The starting design was a nanobody modelled against human probable carboxypeptidase X1 (CPXM1), with all three CDRs resting on a patch of target loops. Every structure and binding outcome described here was computed rather than measured.

Target sequence: TGCPPLGLESLRVSDSRLEASSSQSFGLGPHRGRLNIQSGLEDGDLYDGAWCAEEQDADPWFQVDAGHPTRFSGVITQGRNSVWRYDWVTSYKVQFSNDSRTWWGSRNHSSGMDAVFPANSDPETPVLNLLPEPQVARFIRLLPQTWLQGGAPCLRAEILAC

Starting design: EVQLLESGGGEVQPGGSLRLSCAASGFTFSLYAISWYRQAPGKQREWVSRIRNIGRTQYAESVKGRFTISRDNAKNTLYLQMSSLRAEDTAVYYCARHEYPRGYDAFDIWGQGTLVTVKP

The predicted pose of the binder on its target:
């Protein structure tokens, strides 16, 4: 019934296929937005366990290029793993594209509006959201809508796809 | 407004003890690593101790075994228990909140400091 992981956690999806609207630093870039990735533990390790958009980014997004038409069925998110600072996204929308230019959203049929998925409430616990209807596309974006008050939009993710 | 406010400083005899507090407000204290620093007259500010958001503690070699850092996340308060105090511990003590992504020595909020004087 469920599709397997696309491969963010396993590194089957290479860093070059991950993109974001912004990043606070290289050590919080989209290549860090992989489920279960861990922060560095030493003082000189300038990388953390999440992608984090810049705090001033008004329209944050995290994008995965599957490389070919792919049937997306679900999303798993975590907050930011860190020994310095915790953050997490609390809700997000999902969009799809075939060309990374024209995008359509996952829809909530009862409201007629784009679906808003509840996300995380702590840094580590993964949260699964199945799409209301699977979508065939090449690109998928997660668009944080809300996040920890006083924090930044930070996440790690895995995509379920066939 | 994000603030850190130190207290508990004072005069003490050599070998004595003091407990410093750092009250945090305006942010979710439990989510951040916090450090103690000190600055003696005419000297550079030096790191004393750190407690991480995950609870792991670290100490400068000069204070190991004599000072204990702790936090009470329910009270938004950082503590430094100082024992076996020496004249060289005389300094203004500061707490500071860590700022990432600039690394382990980047800080965006400092307290005003509390003076500890160890009498000769």

Residues are numbered sequentially along each chain, not by an antibody scheme. The binder surrounded the target's Trp84 with Ala33, Arg50, Arg52, Asn53, His98, Tyr100 and Tyr104. In CDR1, Leu31 and Ala33 formed backbone hydrogen bonds with target Tyr86 and Trp84, respectively. In CDR2, Arg50 and Arg52 made salt bridges with target Asp43.

## Mutant 1: Y100Q and Y104R

Carrying Y100Q and Y104R in CDR3, the binder matched the starting design in predicted strength. Tyr100 had lain against target Leu28, Tyr47, Asp48 and Trp84, and Tyr104 against Asp43 and Trp84. Gln100 only grazed the target, and Arg104 found no lasting partner. New hydrogen bonds to target Arg80 and Arg85 may have compensated. The start remained the working design.

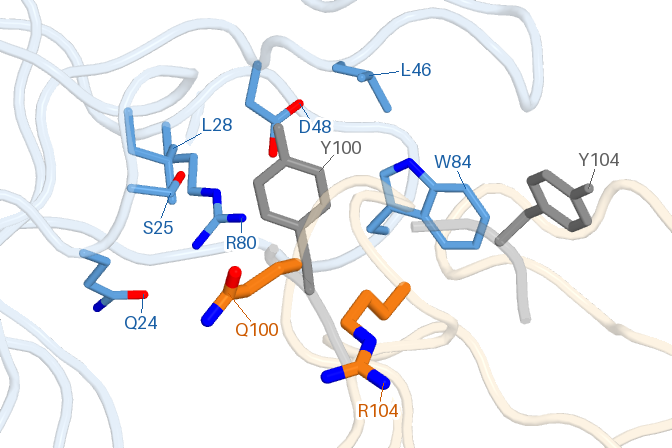
Y100Q and Y104R, with old side chains in gray, new ones in orange, and target residues including Leu28, Asp48 and Trp84 in blue. Throughout, dashed lines are the polar contacts of just the one model drawn; the discussion ignores those that don't recur across predictions.

## Mutant 2: Y104H

With Y104H in place, the modelled binder plausibly bound about as well as before. The smaller histidine ring gave up the contacts with target Asp43 and Trp84, suggesting that this packing contributed little. The edit was not retained.

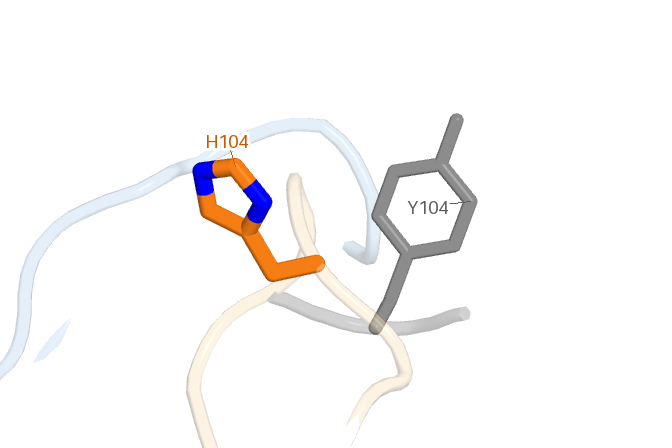
Y104H, with the old binder superposed on the new pose and no target residue near enough to draw.

## Mutant 3: R52Y and Q58K

The CDR2 pair R52Y and Q58K was predicted to enhance affinity. Tyr52 replaced the arginine's salt bridge to target Asp43 with a hydrogen bond and still lay against Val83 and Trp84. Lys58 formed a salt bridge with that aspartate, which glutamine had scarcely reached. A positive partner for the carboxylate was thus preserved, although neither edit could be credited alone. Both entered the working design.

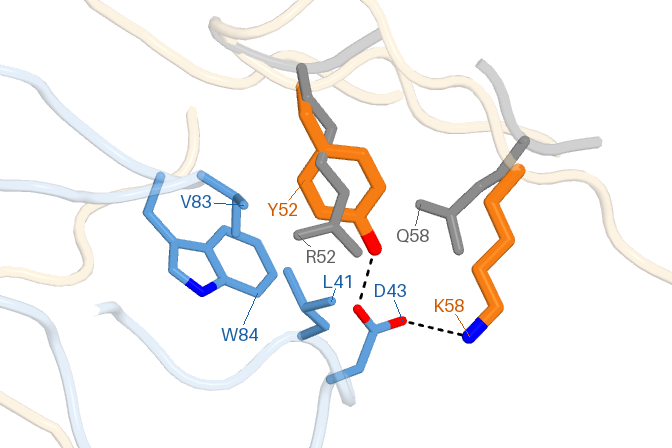
R52Y and Q58K beside target Leu41, Asp43, Val83 and Trp84.

## Mutant 4: Y52I and K58Q

When Y52I and K58Q were made, the binder was expected to bind far worse than the working design. No reliable pose emerged, so new contacts could not be assigned. The edits removed the hydroxyl and the charge that had engaged target Asp43. Gln58 had been tolerated at the start, perhaps because Arg52 then supplied a charge. Both edits were discarded.

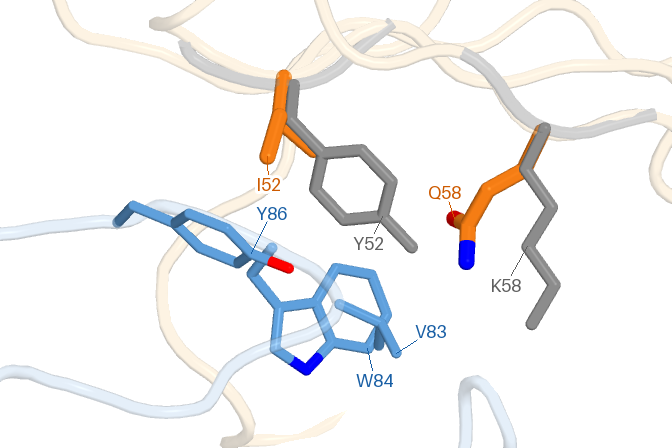
Y52I and K58Q near target Val83, Trp84 and Tyr86, with the old binder superposed on the new pose.

## Mutant 5: R50E

Carrying R50E in CDR2, the binder had a far weaker predicted interaction and could not be placed with confidence. Arg50 had paired with target Asp43 while resting against Trp84. Glutamate would bring a negative charge toward that aspartate, probably turning attraction into repulsion. The arginine stayed.

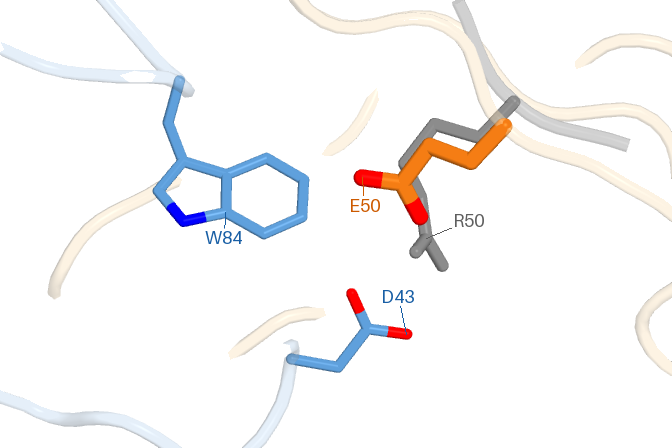
R50E with target Asp43 and Trp84.

## Mutant 6: K58Y

With K58Y in place, predicted binding was far worse, and the binder's position was again uncertain. Tyrosine could not reproduce the lysine's salt bridge to target Asp43, and its ring may also have been hard to accommodate. Together with mutant 4, this suggested a need for positive charge at binder position 58 once Arg52 was gone. Lys58 was kept.

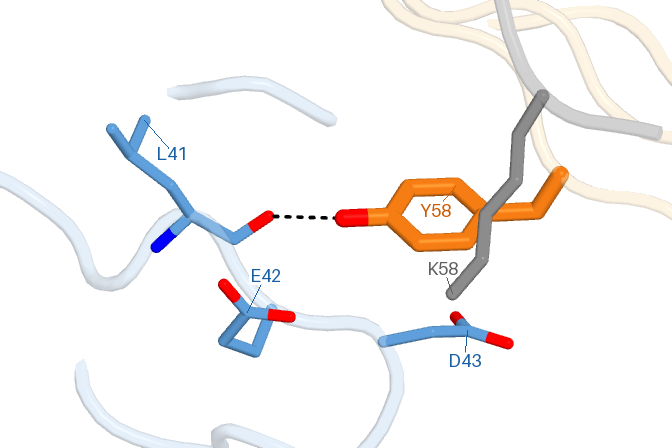
K58Y beside target Leu41, Glu42 and Asp43.

## Mutant 7: L31Y

The CDR1 edit L31Y was computed to be affinity-enhancing. Tyr31 kept the leucine's backbone hydrogen bond to target Tyr86 and its packing against Tyr86 and Leu148. It also reached target Trp88, a contact that had lapsed in mutant 3. The broader ring probably covered this aromatic, hydrophobic patch more fully, and the edit was carried forward.

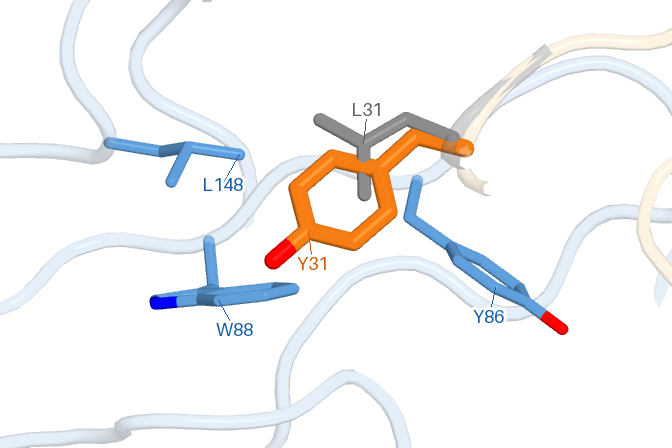
L31Y among target Tyr86, Trp88 and Leu148.

## Mutant 8: R50I

When R50I was introduced, the binder was predicted to bind worse. Isoleucine lost the salt bridge to target Asp43 and only brushed Trp84, apparently lacking both the charge and the reach of arginine. Elsewhere, binder Glu99 paired with target Arg85 but approached the like-charged Glu55. The working design was unchanged.

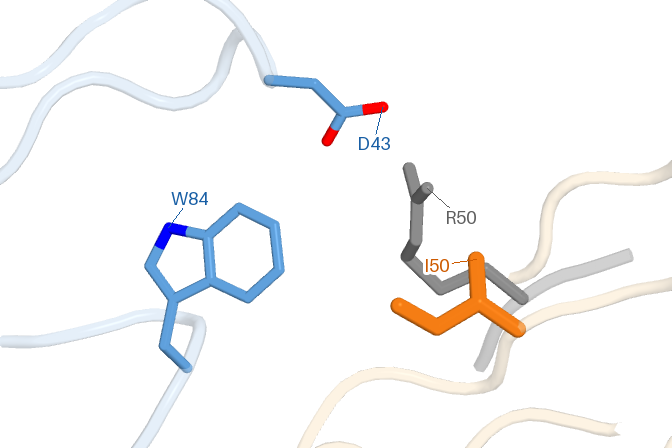
R50I with target Asp43 and Trp84.

## Mutant 9: N53S

Carrying N53S in CDR2, the binder formed a far weaker modelled interaction. Asn53 had hydrogen-bonded to the backbone of target Ser82 and Val83 and fitted against Val83, Trp84 and Tyr86. Serine still bonded to Val83 and touched Tyr86, but lost the Ser82 bond and the remaining packing. It was probably too small to fill this stretch of the target loop and was not adopted.

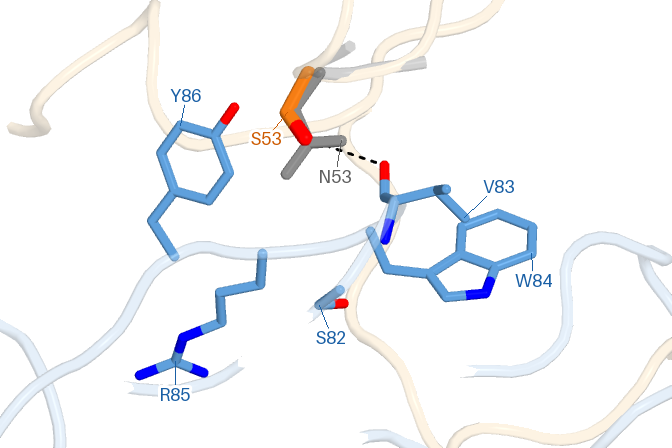
N53S against the target loop from Ser82 to Tyr86.

## Mutant 10: Y52Q

With Y52Q in place, computed binding was about the same. Gln52 retained contact with target Val83 but neither the hydrogen bond to Asp43 nor the packing against Trp84. New hydrogen bonds from binder Lys58 to target Leu41 and from binder Tyr100 to target Gln24 may have offset this. A ring therefore seemed optional here, although Tyr52 remained in the working design.

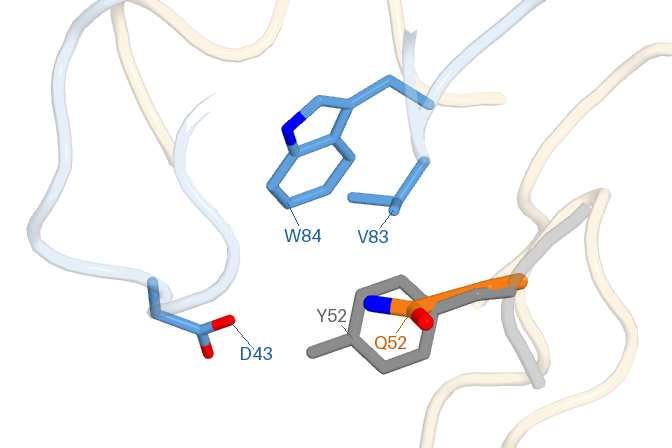
Y52Q near target Asp43, Val83 and Trp84.

## Mutant 11: N53T

N53T was predicted to raise affinity. Threonine preserved the asparagine's contacts, including the hydrogen bond to target Ser82, and added a bond to the backbone of target Val83. Serine also offered a hydroxyl, so threonine's extra methyl group plausibly mattered, maintaining the packing and orienting the hydroxyl. The edit joined the working design.

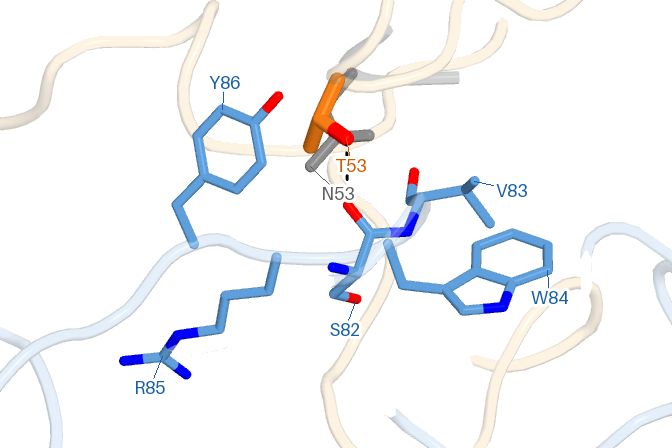
N53T against target Ser82, Val83, Trp84, Arg85 and Tyr86.

## Mutant 12: Y31W

When Y31W was made, predicted binding was probably worse. Tryptophan kept the backbone bond to target Tyr86 and, like tyrosine, met Tyr86, Trp88 and Leu148. The contacts did not explain the apparent decline, and Tyr31 was retained.

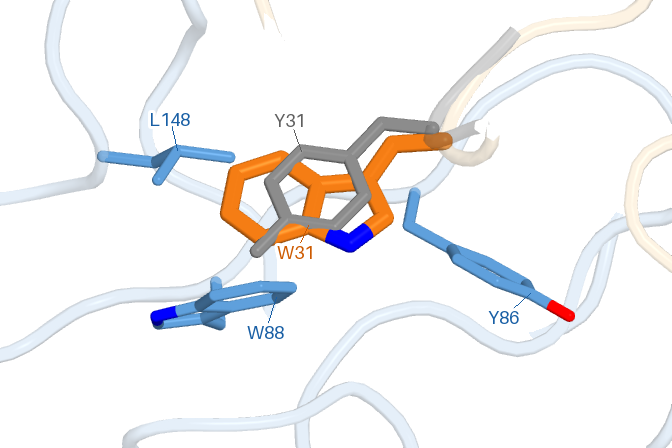
Y31W among target Tyr86, Trp88 and Leu148.

## Mutant 13: R50I alongside Thr53

Carrying R50I, the binder again had a weaker predicted interaction than the working design, which now contained Thr53. The salt bridge from position 50 to target Asp43 disappeared, and little of its contact with Trp84 survived. A new salt bridge between binder Lys58 and target Glu42 apparently did not make up the loss. The edit was set aside.

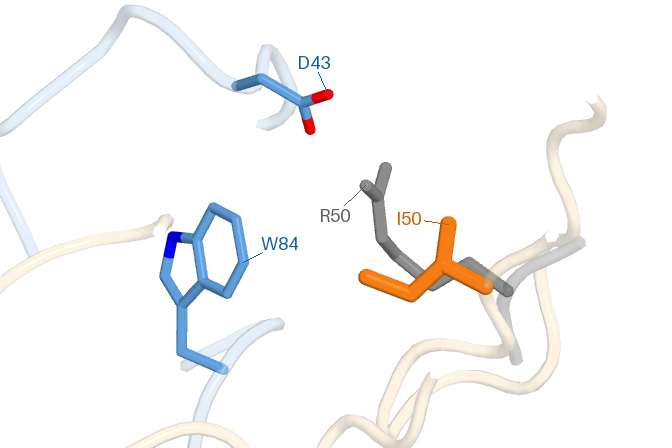
R50I beside target Asp43 and Trp84.

## Mutant 14: G103F and Y104I

With G103F and Y104I in CDR3, the binder was expected to bind worse. Gly103 had lightly touched target Trp84, whereas phenylalanine made no persistent contact. Ile104 still lay against target Asp43 and Trp84. Replacing a flexible glycine may have restricted the loop, but the effects of the two edits could not be separated. Neither was kept.

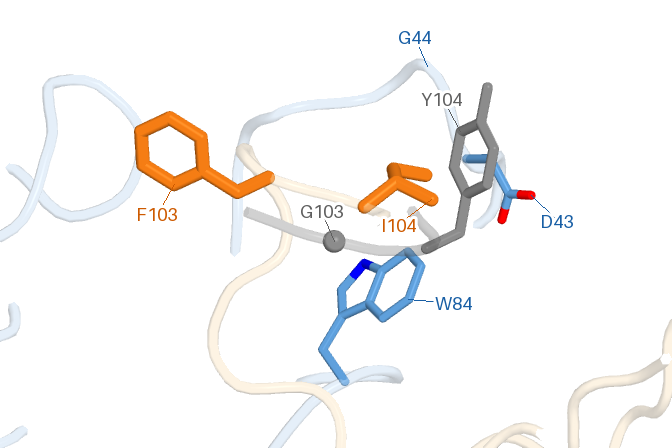
G103F and Y104I near target Asp43, Gly44 and Trp84.

## What the target favored

The best design combined L31Y, R52Y, N53T and Q58K. It had a confidently modelled interface and was predicted to bind far better than the start.

Final design: EVQLLESGGGEVQPGGSLRLSCAASGFTFSYYAISWYRQAPGKQREWVSRIYTIGRTKYAESVKGRFTISRDNAKNTLYLQMSSLRAEDTAVYYCARHEYPRGYDAFDIWGQGTLVTVKP

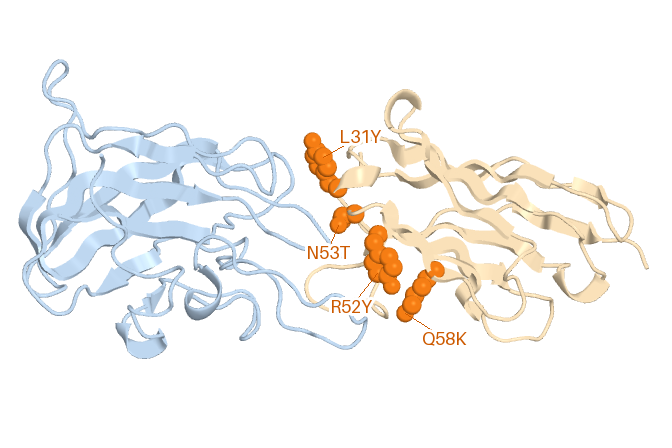
The final complex, with the target in pale blue, the binder in pale orange and side chains differing from the start as orange spheres.

The predictions favored a binder that gripped the target's Ser82–Tyr86 loop through backbone hydrogen bonds and packing around Trp84, while offering positive charges to target Asp43. On the binder, Arg50 and Lys58 supplied those charges, position 53 did best with the branched, polar threonine, and position 31 did best with tyrosine. Position 52 accepted either tyrosine or glutamine, and positions 100 and 104 tolerated the polar replacements tried.

The predictions argued against an acidic or aliphatic residue at binder position 50, removing Lys58 in the absence of Arg52, shrinking position 53 to serine, combining Phe103 with Ile104 and, less certainly, enlarging position 31 to tryptophan.